The starting design is a 114-residue nanobody directed against a bacterial germin. The structures and binding outcomes described here all come from computation, and none has been measured.

Target sequence: MKIIKNGTQPYIKEQLKDYFTGDVGLDMLFEADEPSNVSFGHVNFMPESRTKWHTHPRGQILIVTSGQGYIQIEGEDKEYIKCGDIVWIDANEKHWHGATKTTKMSHIAIQENKNGNNVTWLEEVSNQEYLL

Starting nanobody: QVQLVESGGGLVQVGGSLRLSCVVSGSVADNYIMGWYRQAPGKRREMVADIWTRGSTMYAGSVKGRFTISRDNAKKTSYLQMNNVKPEDTGVYYCRLFGYDDYWGQGTQVTVSS

Computed backbone of the complex, before any changes:
């Protein structure tokens, strides 16, 4: 059994800028040992900040832990999410998520590796796309 | 004190292959992420691939399926296998070691010729 203690890991922000737009950081990160393929992170978004467009080969679970945010699947309308919500994103669905224009948002992201691969990072979400 | 030294760059024909290596010297913690980043002339440096401590890999969409990142923790080395290279892959390739701190290599030139 492992307990991942809150507040015991460094806050990682600048090192992960290539995955995000705006002020985003991680305060908790975990990769399971074999035979599991699970990893998770607790991600903190300042207002207007968000991920790049991306895909996960085995899907992704988001658990919103504080605040309010958005999620969007490519080709679909932006959806509002808030603290307590759980989002399931299907394998290989191109999507992004982040905070609202005026509020912070934090979530746990949980995903599985497929053949070692965790994620494919795509293009930035432009300000124009974000505001639609 | 921490140094990252890239090798394996050079000239390669379109559709060809190249293997880049990065050796880390000096004292580092065990929980670092290793990565490869590239900069084409006139463009910003971009992520190509990252490999986390336990082997989870992340790729830019532009290289997925063509490039493979791997690491040998005992040798403190990361590798980037570049297959089916395209003219767009031309640039300076930088090794990165990051997590708590952020370290960069000096870069190695890759030139894809037709």

Residues are numbered sequentially along each chain, not by an antibody scheme. The binder's CDR2 lies along target residues G116 to W121, pairing backbone to backbone through T57 and Y59, and framework G61 extends the pairing. Binder W52, R54 and S56 gather around target E31, while binder M47, D50 and M58 meet target Y19. CDR3 rests on a target loop at P10 and Q15.

## Mutant 1: Y100T

Y100T, in CDR3, is predicted to boost binding. The tyrosine packs on target P10, and threonine keeps that contact while adding a backbone hydrogen bond to target Q15. Binder F98 also reaches target L16. The smaller side chain may let the loop settle closer. This becomes the best design so far.

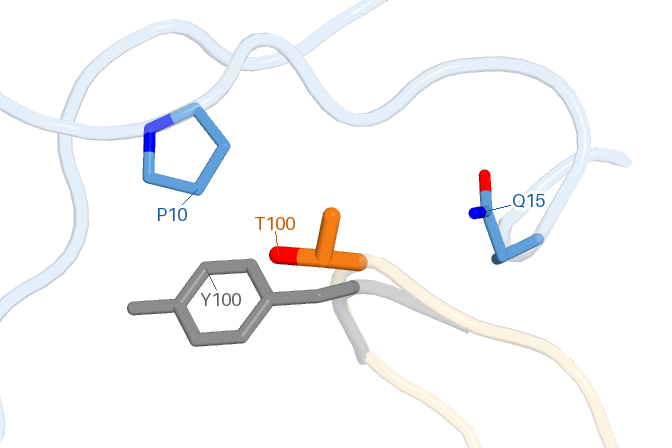
Y100T beside target P10 and Q15, with the old side chain gray, the new one orange and target residues blue. These views use one predicted model apiece and draw its polar contacts as dashes; some don't hold up in repeat predictions, and the text doesn't count them.

## Mutant 2: I33L, R54L, D101E

Together, I33L, R54L and D101E are computed to be strongly unfavorable, leaving no reliable model of the complex. Binder I33 in CDR1 and D101 in CDR3 only graze the target, but R54 forms a salt bridge with target D33 and hydrogen-bonds to the backbone of target E31. A leucine side chain can do neither, making R54L the likeliest cause, though it is not isolated.

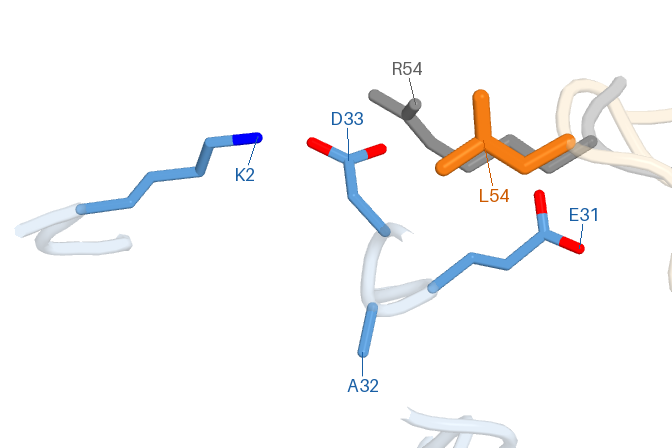
R54L with target K2, E31, A32 and D33.

## Mutant 3: R54K, S56R, D101N

The combination of R54K, S56R and D101N is predicted to be severely damaging, and the binder cannot be placed with confidence. Lysine keeps the charge at 54 but has less reach. Arginine at 56 replaces a small serine that hydrogen-bonds to target E31 and N113, and may not fit. Any of the three could contribute.

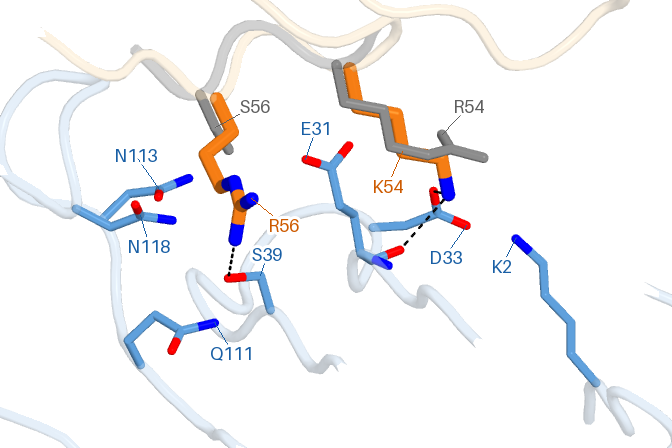
S56R and R54K among target K2, E31, D33, S39, N113 and N118.

## Mutant 4: R96W

R96W is predicted to diminish binding sharply, with no dependable pose. This CDR3 arginine lies against target Q15 and hydrogen-bonds to its backbone. A rigid, uncharged indole probably cannot reproduce that long polar reach.

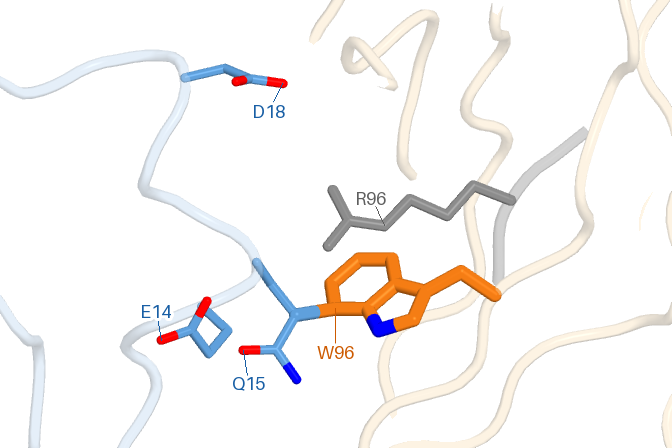
R96W near target E14, Q15 and D18.

## Mutant 5: W52H

W52H is computed to be highly unfavorable, and the placement becomes uncertain. The CDR2 tryptophan packs on target L29 and E31. Histidine is smaller and more polar, so it may cover the leucine poorly.

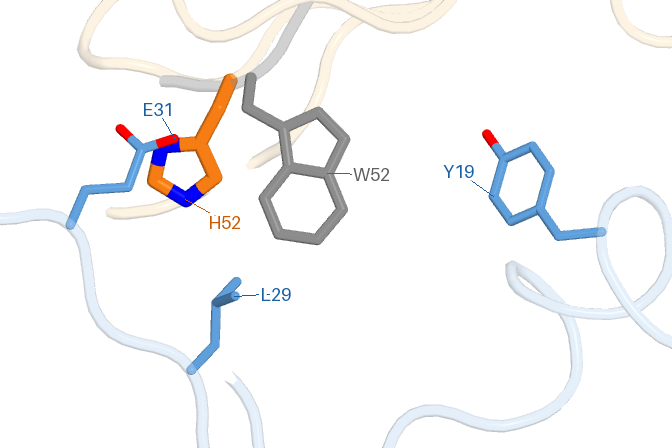
W52H with target Y19, L29 and E31.

## Mutant 6: W52L, D102R

Pairing W52L with D102R is predicted to be damaging. Leucine still packs on target L29 and E31, and the new CDR3 arginine touches target Q15 as the aspartate does. Binder R96 gains a salt bridge to target D18, but binder M47, M58 and F98 lose packing on target W121, N118 and L16, respectively. The interface seems to loosen, through either substitution or both.

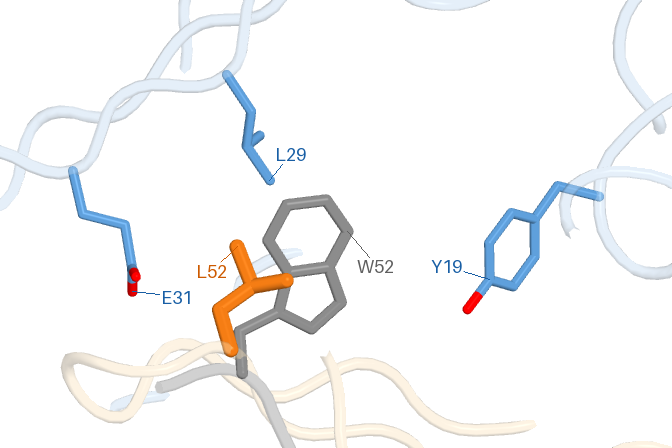
W52L with target Y19, L29 and E31.

## Mutant 7: G55R

G55R is predicted to diminish binding greatly, and no credible pose emerges. This CDR2 glycine just brushes target E31 and G116. Arginine might seem a good partner for the glutamate, but the turn may need glycine's backbone freedom or lack room for a long side chain.

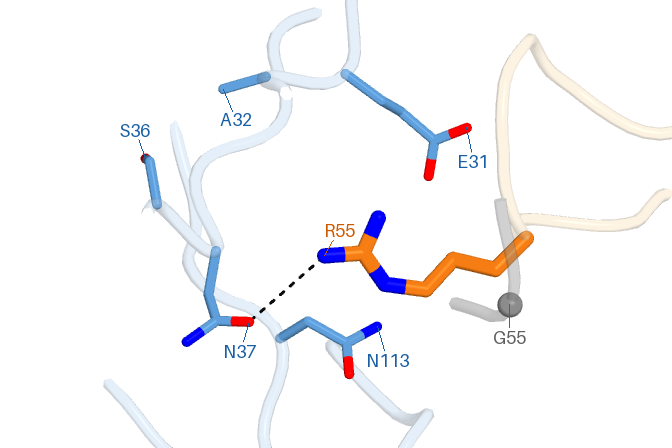
G55R near target E31, A32, S36, N37 and N113.

## Mutant 8: T53V, G99N

T53V with G99N is computed to be favorable. In CDR2, valine skims target E31 as threonine does, and in CDR3, asparagine keeps glycine's backbone hydrogen bond to target Q15. A few contacts elsewhere lapse, including binder F98 on target L16, so the contacts do not explain the gain. Both substitutions carry forward in the best design so far.

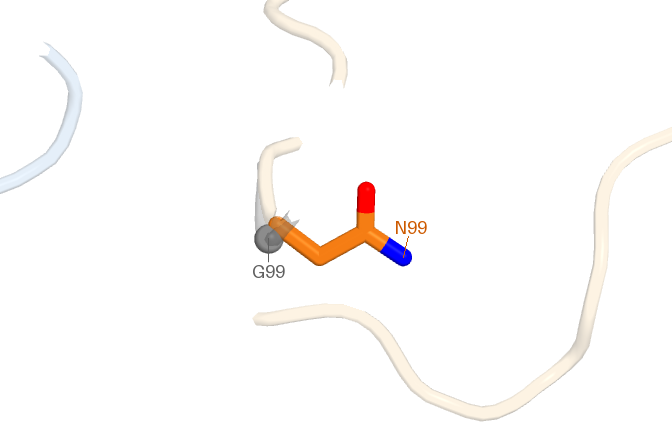
G99N, with no target residue close enough to be drawn.

## Mutant 9: S56F, F98W

S56F and F98W together are predicted to be very damaging. Phenylalanine packs on target E31, S39 and N118 but gives up serine's hydrogen bonds to E31 and N113. Tryptophan spreads from target Q15 onto L16 and Y19. Meanwhile, binder T57 loses its backbone pairing with target G116. The added packing apparently fails to repay the lost polar contacts.

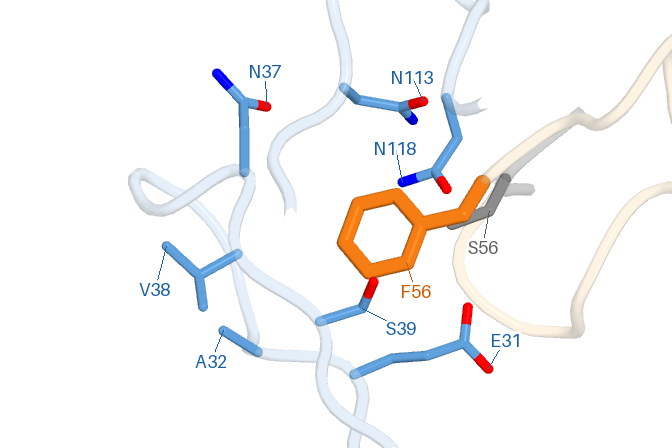
S56F among target E31, S39, N113 and N118.

## Mutant 10: D50R

For D50R the computed effect is strongly unfavorable, with no trustworthy pose. This CDR2 aspartate hydrogen-bonds to target Y19, presumably accepting from its hydroxyl. Arginine is a much longer donor of opposite charge, and likely both breaks the bond and crowds the site.

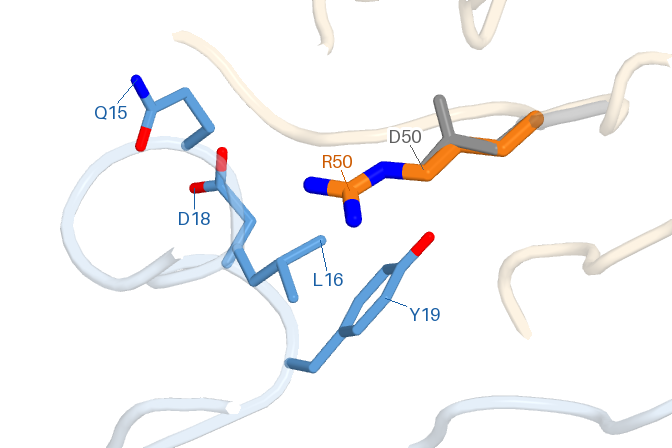
D50R laid onto the earlier design's pose, with target Q15, L16, D18 and Y19.

## Mutant 11: T57A

T57A is predicted to be tolerated, with little change. Alanine loses threonine's extra hydrogen bonds to target G116 and N117 but keeps the backbone pairing with G116 and N118. The main chain therefore seems to do the important work here. The substitution is not retained.

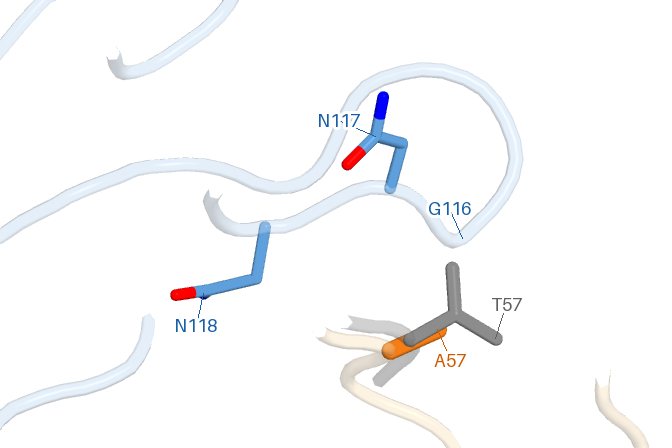
T57A alongside target G116, N117 and N118.

## Mutant 12: W52Y

W52Y is computed to be about neutral. In the best design so far, W52 hydrogen-bonds to target Y19 and packs on Y19, L29 and E31. Tyrosine preserves all of this except the packing on Y19, suggesting that either large aromatic can serve. The best design so far is unchanged.

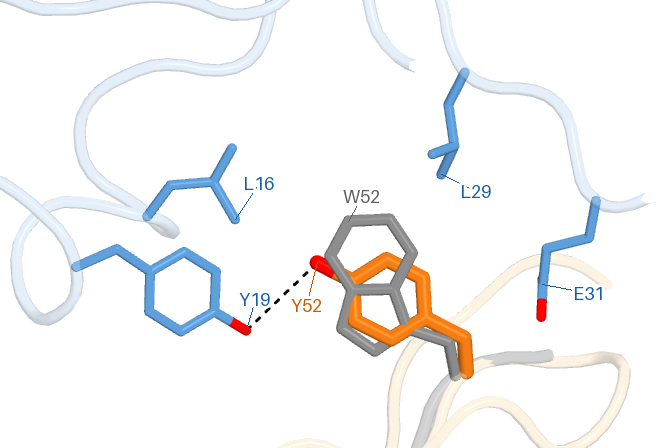
W52Y with target L16, Y19, L29 and E31.

## Mutant 13: I33V, W52Y, T57G

Combining I33V, W52Y and T57G is predicted to be advantageous. Valine loses isoleucine's faint touch on target L16, while tyrosine keeps the hydrogen bond to target Y19 and the packing on L29. Glycine drops threonine's extra hydrogen bonds but extends the backbone pairing to target V119, perhaps by letting the strands fit more closely. W52Y alone is neutral, so the gain likely involves another substitution or their interplay. All three enter the best design so far.

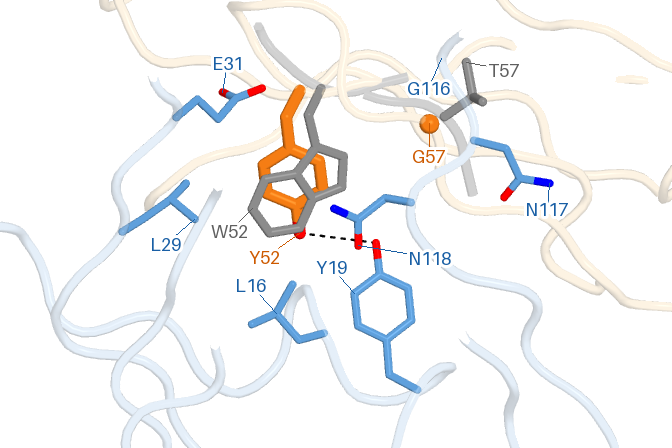
W52Y and T57G with target L16, Y19, L29, E31, G116, N117 and N118.

## Mutant 14: R54W, Y59F, N99D

R54W, Y59F and N99D jointly are predicted to diminish binding severely, and the pose is no longer reliable. Tryptophan cannot form arginine's salt bridge to target D33. Binder Y59, which packs on target N117, loses its hydroxyl, and position 99 gains a negative charge near target Q15. The salt bridge is a plausible culprit, but the effects cannot be separated.

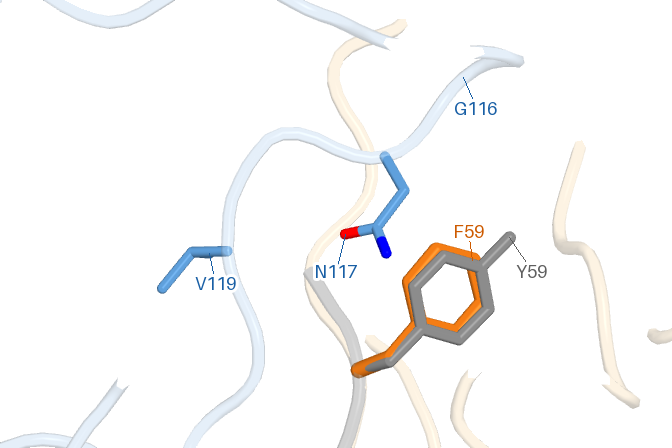
Y59F beside target G116, N117 and V119.

## Mutant 15: R96K

R96K is computed to be markedly unfavorable. Lysine only grazes target Q15 and D18, losing arginine's packing and hydrogen bond at Q15. Binder N99 also lets go of Q15, and binder F98 loses its regained contact with target L16. Positive charge alone seems insufficient, and the guanidinium group may hold CDR3 in place.

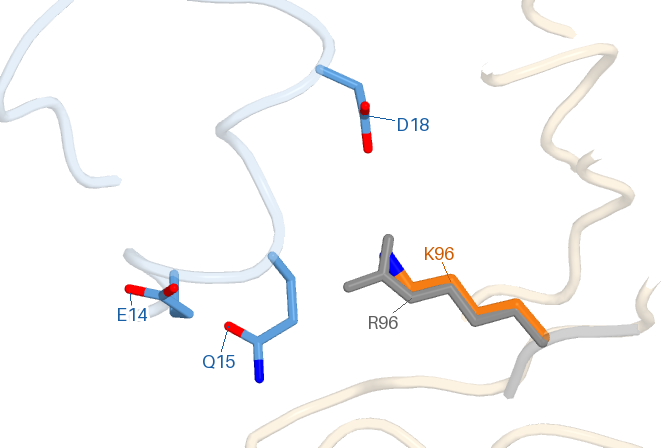
R96K near target E14, Q15 and D18.

## Mutant 16: S56G, F98H

S56G with F98H is predicted to be heavily damaging. Glycine loses serine's hydrogen bonds to target E31 and N113. Histidine stays on target Q15 but misses L16, and binder R96 loses its hold on Q15. Both CDR2 and CDR3 give up contacts, so neither substitution can be blamed alone.

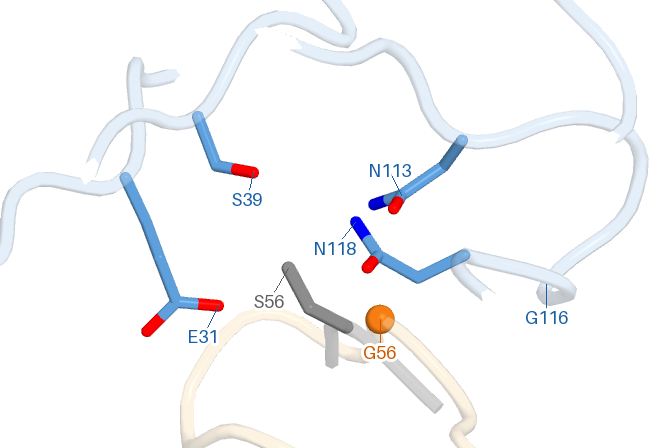
S56G with target E31, S39, N113, G116 and N118.

## What the predictions favor

The best design overall is mutant 13, carrying I33V, W52Y, T53V, T57G, G99N and Y100T. It has a confidently modelled interface and is predicted to bind far better than the start.

Final nanobody: QVQLVESGGGLVQVGGSLRLSCVVSGSVADNYVMGWYRQAPGKRREMVADIYVRGSGMYAGSVKGRFTISRDNAKKTSYLQMNNVKPEDTGVYYCRLFNTDDYWGQGTQVTVSS

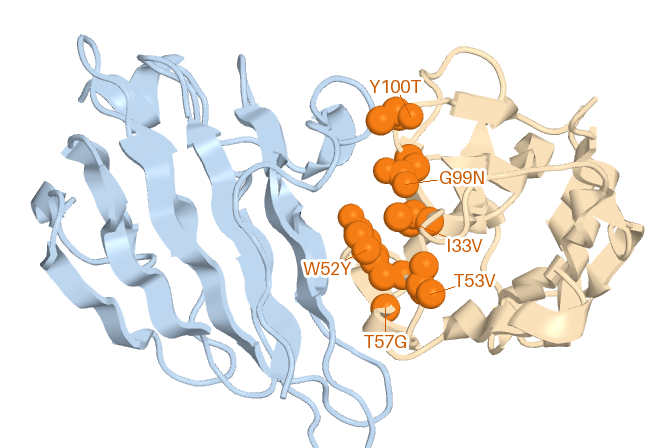
The final complex, with the target pale blue, the binder pale orange and side chains that differ from the start as orange spheres.

The predictions favor backbone pairing from binder positions 57, 59 and 61 to the target's G116 to W121 stretch, with a small residue sufficient at 57. Around target Y19 and L29, they favor aspartate at binder 50 and tryptophan or tyrosine at 52, supported by the packing of M47 and M58. Near target E31 and D33, they favor glycine at 55 and, less certainly, arginine at 54 and serine at 56, which change only in combinations. At target Q15 and P10, they favor arginine at binder 96 and threonine over tyrosine at 100, with phenylalanine retained at 98.

The changes to avoid, on these predictions, are arginine at 50 or 55, histidine at 52, lysine or tryptophan at 96, and probably any trade of the hydrogen bonds at 54 and 56 for bulk.